The starting design is an antibody Fv modelled against an ANR family transcriptional regulator from Limnobaculum, possibly a single domain of that protein.

Target: MANRAFRMVSQRAVNAEKSGNYAAAYTYWHDASLLAIKPVNVWHAETRRDFCATCNRYGWGKKYAS

Starting design: VH: QVQLVQSGAEVKKPGSSVKVSCKASGGTSKSYVISWVRQAPGQGLEWMGWILTRLGLTNYAQKFQGRVIITADESSNTAYMELNSLKSEDTAVYYCAKLESLRDSDGKGPGAPILHIWGQGTMVTVSS VL: DIVLTQTPLSLPVSLGDQASISCRSSQSLVMSDGNSYLHWYLQKPGQSPKLLIYKVSNRLSGVPDRFSGSGSGTDFTLKISRVEAEDLGVYFCSQNIQGPILTFGAGTKLELK

Backbone model:
Amino acid sequence: MANRAFRMVSQRAVNAEKSGNYAAAYTYWHDASLLAIKPVNVWHAETRRDFCATCNRYGWGKKYAS
Amino acid sequence: QVQLVQSGAEVKKPGSSVKVSCKASGGTSKSYVISWVRQAPGQGLEWMGWILTRLGLTNYAQKFQGRVIITADESSNTAYMELNSLKSEDTAVYYCAKLESLRDSDGKGPGAPILHIWGQGTMVTVSS
Amino acid sequence: DIVLTQTPLSLPVSLGDQASISCRSSQSLVMSDGNSYLHWYLQKPGQSPKLLIYKVSNRLSGVPDRFSGSGSGTDFTLKISRVEAEDLGVYFCSQNIQGPILTFGAGTKLELK
């Protein structure tokens, strides 16, 4: 079976990024990095996760209830 | 520093089911990737499946497909493994283990998802 | 269905000896990044497995430098330069290049002569 879990979680991460919810996106990208089979996909997820952390630190996203 | 604490030993009859719990504590994450691995007496390790606890996403080893159900309760940080239609060959220690992203020792490159933190194990004995 | 074959299955030693444990994979464990995804665990009696070395040669924090791993592709070796009492137990190799299908070697028991 193709890596469906990685694709599902990555899509949720993308959707959270698009809505400016970088806290949620960070968590989804972290999960994706653990589910990826291929090293290039791990690298991509980690890179997006770190981008989301930067966005959170600088307050670039919308505020969301926890 | 995550710790995984499992439920206690169980003695079961053939044909019944068992549900083993695995509670995560001591971490900052609300979501984990937990694998279940079993070990029959005197035997090696056998991977059963994993769960992403926050979303309930699972993947099962083909051998256990249809007999194993892995679930999680996010509010209690607890994962569960239920094995149905038990047989004597299911007698084993059942472990939960957490997948962690581990970088190379030089600190470069992508992390690798590897089973690092293990629970203490739960002995399940199936006998008539 | 990646099979990991360990040799020997039992390795009797005296404290202070060198020990060498082999793991052979039925398929290459090299991923697109050029690394082999082969890991080593130690399981002491009554305990859960403990990760020692991941991706062939990376020692986990706290693992003594007397442990070293080598190899690539299909042939891998774990070496212990001077065996201590705390090193006794069963060593397993493991691979995860297929994600949902994880496999382990049958183990090598390191025990006193």

Heavy-chain residues carry the prefix H:, light-chain residues L:, and target residues none. Numbering is sequential along each chain. All structures and binding outcomes here are computer predictions, not measurements.

The heavy chain lies across the target's helices. H:V33 of CDR-H1 rests on L34 and L35, while CDR-H2 covers A5, M8, R12, T27, Y28, D31 and L35. CDR-H3 reaches L34, V42, W43 and E46, and the light chain's CDR-L1 meets I37 and P39.

The first candidate pairs H:L99I in CDR-H3 with L:M31G in CDR-L1. The leucine sits against L34, and the methionine against I37 and P39. The pair is predicted to leave the Fv a poorer binder than the starting design, and is dropped. H:I99 still meets L34, but L:G31 makes no lasting contact. Losing the methionine's nonpolar surface is a plausible cause, though the two edits are not tested apart.

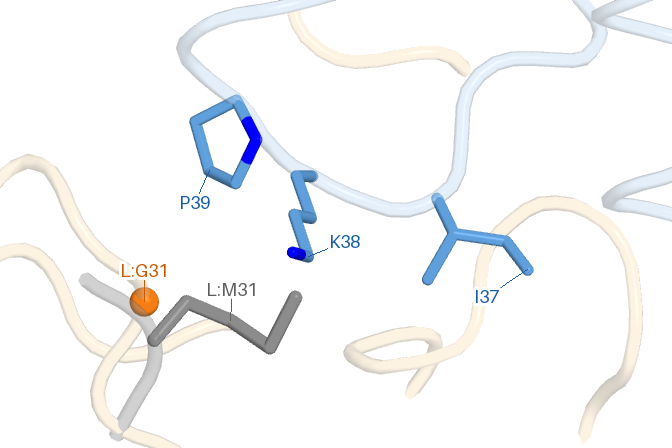
L:M31G beside I37, K38 and P39, with the old side chain in gray, the new one in orange and target residues in blue. In every panel, a dashed line is a polar contact in that particular model; only those that persist from model to model count as bonds in the text.

H:G109S and H:G111S replace two CDR-H3 glycines. H:G109 has no steady contact, and H:G111 hydrogen-bonds to E46 through its backbone. This variant should bind more tightly than the starting design, and becomes the best design so far. H:S109 stays clear of the target and H:S111 only grazes V42. Elsewhere, H:L52 gains L35 and L:M31 gains K38, while H:V33 loses L35, H:L55 loses R12 and H:L99 loses L34. The serines' own contacts do not explain the gain. They may restrict a flexible loop, but neither can be credited alone.

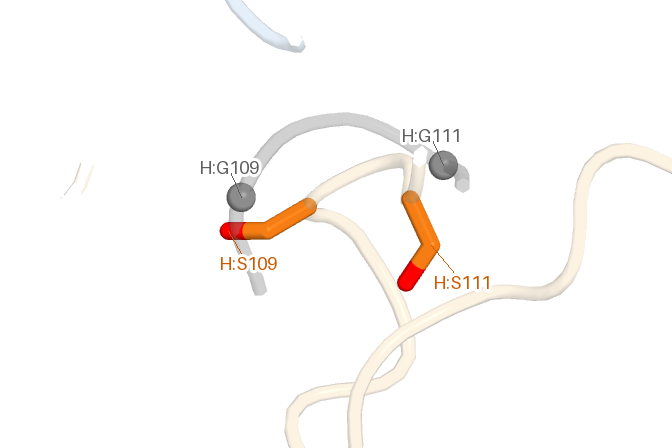
H:G109S and H:G111S, with the old binder laid onto the new pose and no target residue near enough to draw.

Consider H:R103N, in CDR-H3, where the arginine now forms a salt bridge with E46. Relative to the best design so far, predicted affinity falls, so the arginine stays. H:N103 has no stable contact, and small gains and losses appear across the interface. A short, neutral amide probably lacks both the reach and the charge to pair with E46.

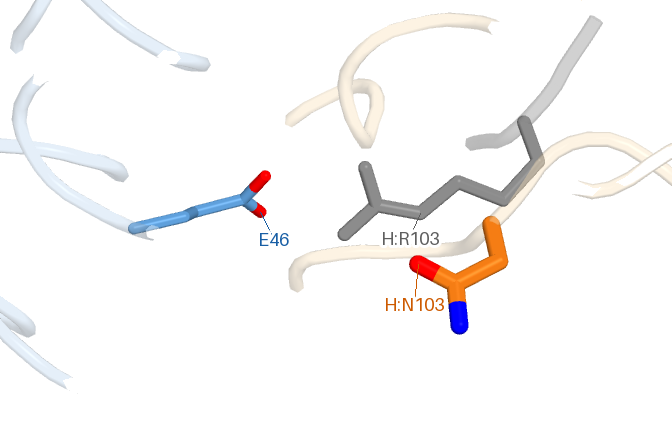
H:R103N, shown with E46.

H:L52R changes a CDR-H2 leucine that lies against D31 and L35. In the model it makes the Fv a far poorer binder than the best design so far, and is discarded. The variant has no reliable pose from which to read contacts. Although D31 might seem a partner for arginine, a long, charged side chain probably fits badly in the space beside L35.

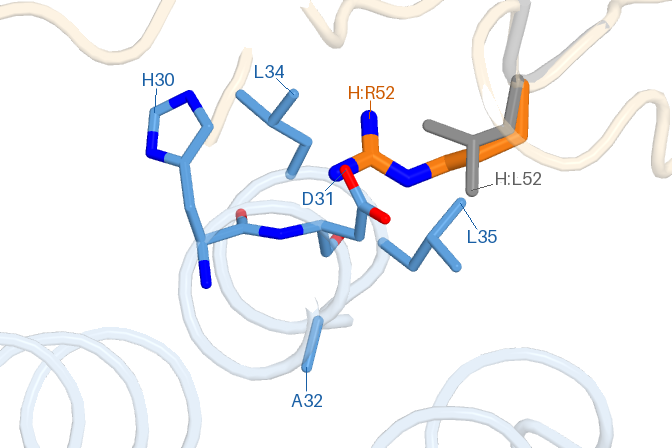
H:L52R, with the variant laid onto the earlier design's pose near D31, L34 and L35.

The next candidate combines L:M31E with L:G99M in CDR-L3. L:M31 touches I37, K38 and P39, and L:G99 just brushes I37. Against the best design so far, the pair is predicted to weaken binding, and neither edit is kept. L:E31 retains only K38, while L:M99 reaches L35 and I37. Among other changes, L:S32 gains a hydrogen bond to K38, H:L52 loses L35 and L:Y37 loses P39. Both candidates that remove L:M31 fare worse, which suggests a nonpolar side chain suits that position, but each carries a second edit.

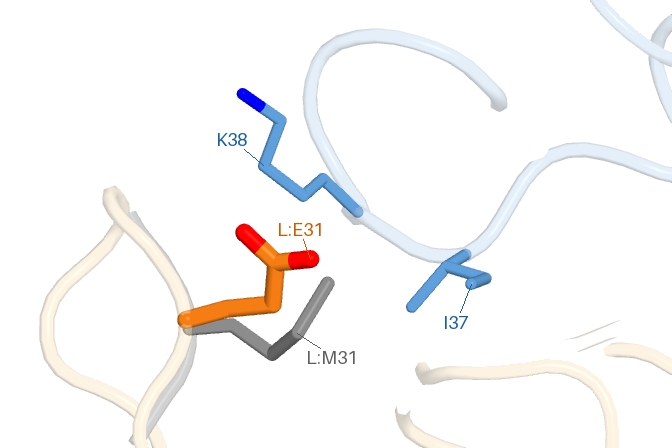
L:M31E near I37 and K38, with the old binder laid onto the new pose.

L:D33G removes a CDR-L1 aspartate that leans on P39. The variant should bind about as well as the best design so far, and is not adopted. The glycine loses the contact at no evident cost, presumably because a carboxylate gains little from touching a proline ring.

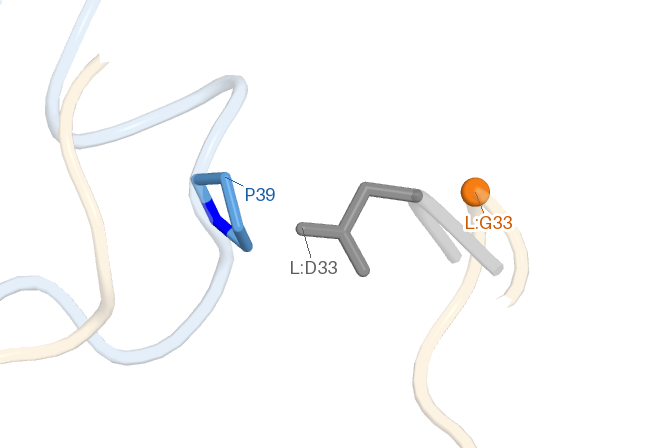
L:D33G, shown with P39.

Consider H:L57R, at a CDR-H2 leucine that rests on M8. Predicted affinity drops far below that of the best design so far, and the leucine is retained. The Fv can no longer be placed with confidence. The nearby A5, M8, V9 and L35 are all nonpolar, so the arginine's charge would probably be buried without a partner.

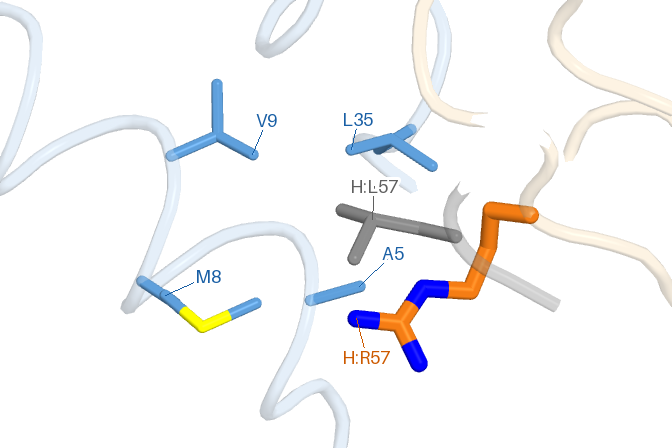
H:L57R among A5, M8, V9 and L35.

H:V33W enlarges the CDR-H1 valine that contacts L34. Relative to the best design so far, it is expected to make a much poorer binder, and is set aside. No dependable pose emerges. Tryptophan is hydrophobic like its surroundings, so the likely trouble is size: its ring system may not fit where a valine does.

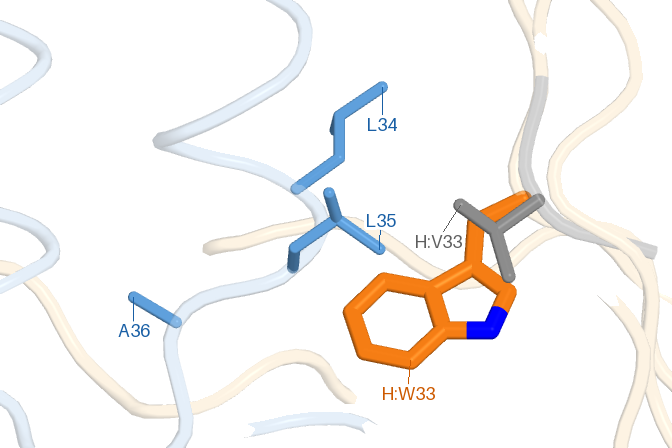
H:V33W beside L34, L35 and A36.

L:Q98Y changes a CDR-L3 glutamine that only skims M1 and I37. Against the best design so far, it is predicted to give a better binder, and is carried forward. The tyrosine settles against M1 at the target's N-terminus. H:S29 also gains a hydrogen bond to H30, H:P110 picks up P39 and H:P113 picks up I37, while L:Y37 loses P39. An aromatic ring probably offers the methionine a broader nonpolar face than glutamine does.

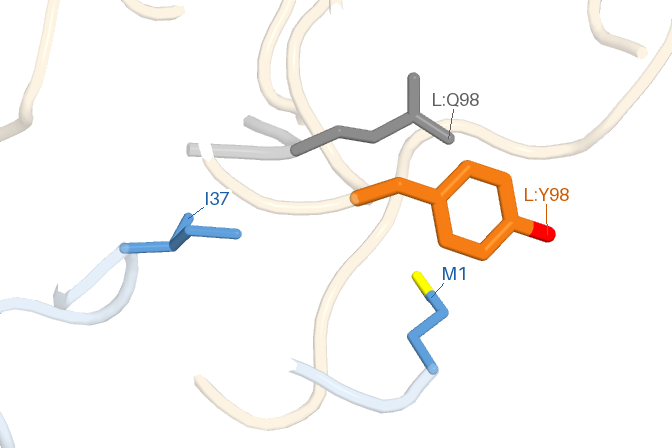
L:Q98Y, shown with M1 and I37.

H:P113R replaces the CDR-H3 proline now lying against I37. This variant should bind less tightly than the best design so far, and is not kept. The arginine hydrogen-bonds to the backbone of S33 and A36 and touches V42, but the pose shifts. L:M31 and L:S32 lose K38, L:Y37 loses I37, and H:R103 comes close to the like-charged R49. Making room for so long a side chain may cost more than its hydrogen bonds return.

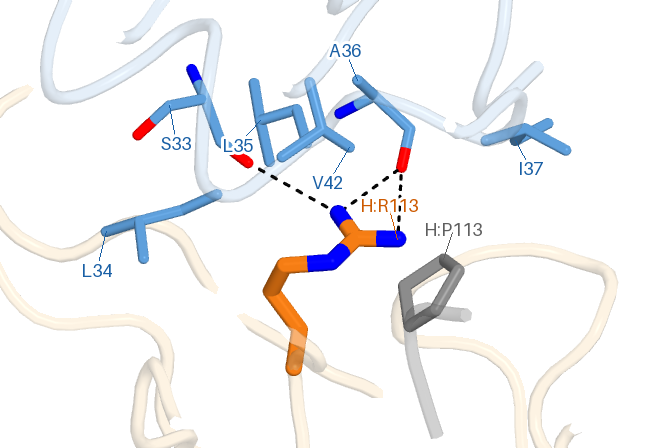
H:P113R beside the stretch from S33 to I37, and V42.

Consider H:P110E, at a CDR-H3 proline that nestles against P39, V42 and W43. Relative to the best design so far, computed affinity is lowered, so the proline stays. The glutamate hardly reaches P39. H:K108, H:S109 and H:A112 take up contacts with W43, V42 and I37, and L:Y98 loses M1. A compact nonpolar ring probably suits this patch better than an acid, particularly with E46 nearby.

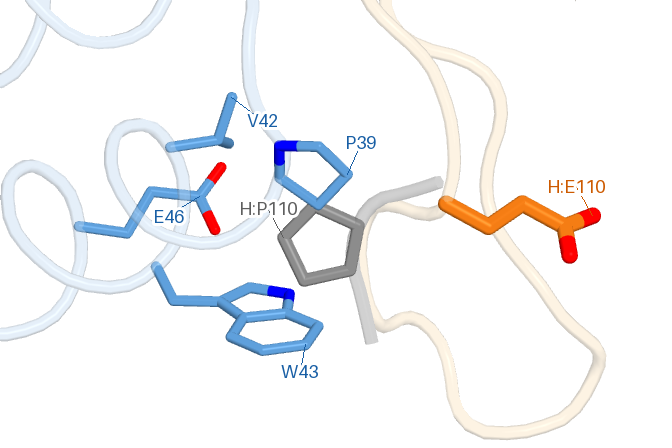
H:P110E, shown with P39, V42, W43 and E46.

H:P113Q returns to the proline that touches I37. Relative to the best design so far, it is predicted to make a better binder, and is carried forward. The glutamine hydrogen-bonds to the backbone of S33, L34 and A36, where a helix gives way to a loop, and fits against L34, A36 and I37. H:V33 regains L35, L:Y37 gains K38 and L:N96 gains I37. Helix ends often expose backbone groups that proline cannot satisfy. Arginine reaches this backbone too, but the shorter, neutral glutamine seems to do so without displacing the Fv.

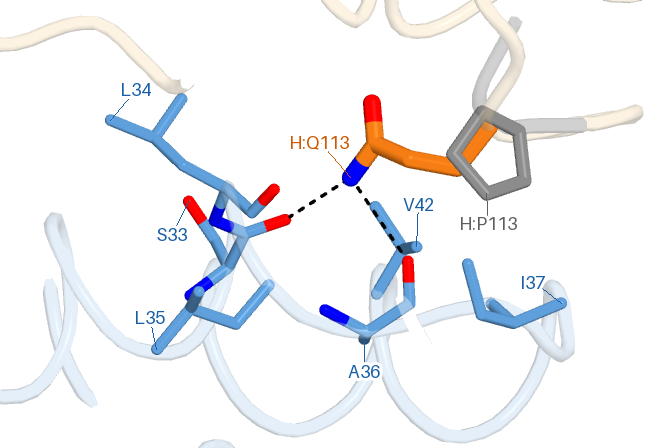
H:P113Q beside the stretch from S33 to I37, and V42.

L:N96S shortens the CDR-L3 asparagine that now meets I37. Against the best design so far, it is predicted to leave a far poorer binder, and is dropped. The serine has no sustained contact and the pose moves. H:L52 loses L35, and H:R54 loses both T27 and its salt bridge with D31, despite new contacts for H:L55, H:L57 and H:L99. The lost I37 contact seems too small to explain this, so the asparagine may also support the loops that set the pose.

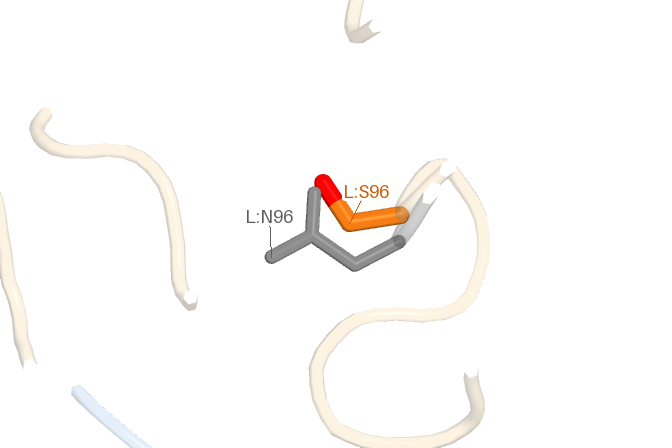
L:N96S, with the old binder laid onto the new pose and no target residue near enough to draw.

L:S32N alters a CDR-L1 serine that hydrogen-bonds to K38. The variant should bind about as well as the best design so far, which stays unchanged. Asparagine keeps the bond, suggesting that either small polar side chain can serve the lysine.

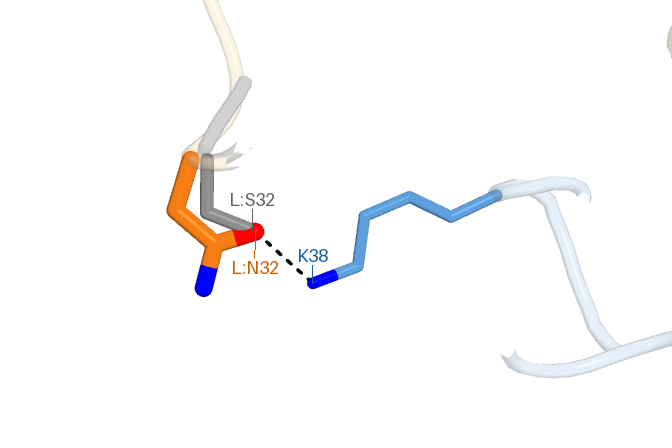
L:S32N, shown with K38.

Consider L:K55W, at a CDR-L2 lysine that makes only glancing contact with P39. Relative to the best design so far, predicted affinity is essentially unchanged, and the edit is not taken up. The tryptophan does lie against P39, but extra contact here seems to add little, perhaps because it is at the rim of the interface.

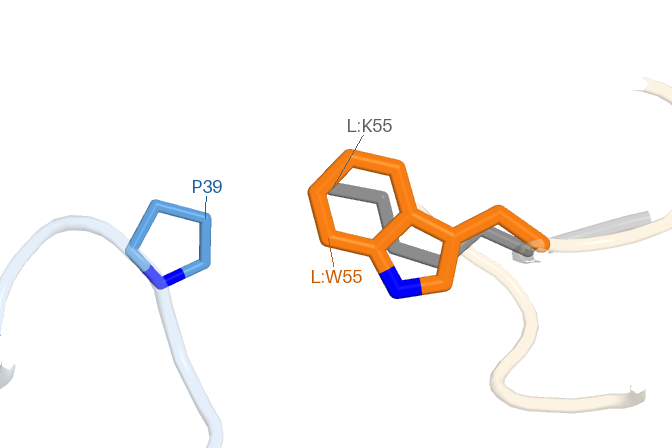
L:K55W, shown with P39.

The best design overall carries H:G109S, H:G111S, L:Q98Y and H:P113Q. It is predicted to bind far better than the starting design, and its interface is modelled with confidence.

Final design: VH: QVQLVQSGAEVKKPGSSVKVSCKASGGTSKSYVISWVRQAPGQGLEWMGWILTRLGLTNYAQKFQGRVIITADESSNTAYMELNSLKSEDTAVYYCAKLESLRDSDGKSPSAQILHIWGQGTMVTVSS VL: DIVLTQTPLSLPVSLGDQASISCRSSQSLVMSDGNSYLHWYLQKPGQSPKLLIYKVSNRLSGVPDRFSGSGSGTDFTLKISRVEAEDLGVYFCSQNIYGPILTFGAGTKLELK

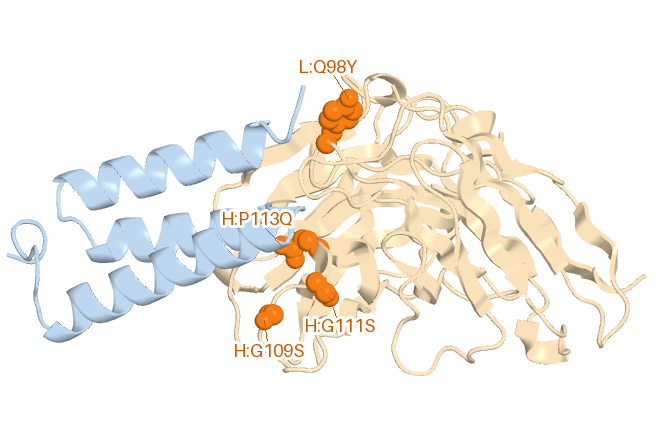
The whole final complex, with the target in pale blue, the binder in pale orange and side chains that differ from the start as orange spheres.

For this target, the predictions favor a close nonpolar fit around L34, L35 and M8: a small side chain at H:V33 and leucines at H:L52 and H:L57, alongside the untested H:W50 and H:L55. They also favor H:P110 against P39, V42 and W43, an aromatic L:Y98 against M1 and A2, and tentatively L:M31 by the loop holding I37 and K38.

The favored polar residues have specific partners: a neutral H:Q113 for the backbone from S33 to A36, H:R103 for E46, and serine or asparagine at L:32 for K38. H:R54 and H:S31 engage D31 in the final model, though neither is varied. L:N96 is best kept beside I37, and the serines at H:109 and H:111 are supported as a pair. L:D33 and L:K55 appear tolerant of change. The predictions argue against arginine at H:52, H:57 or H:113, an acid at H:110, a bulky ring at H:33, and shortening H:R103 or L:N96.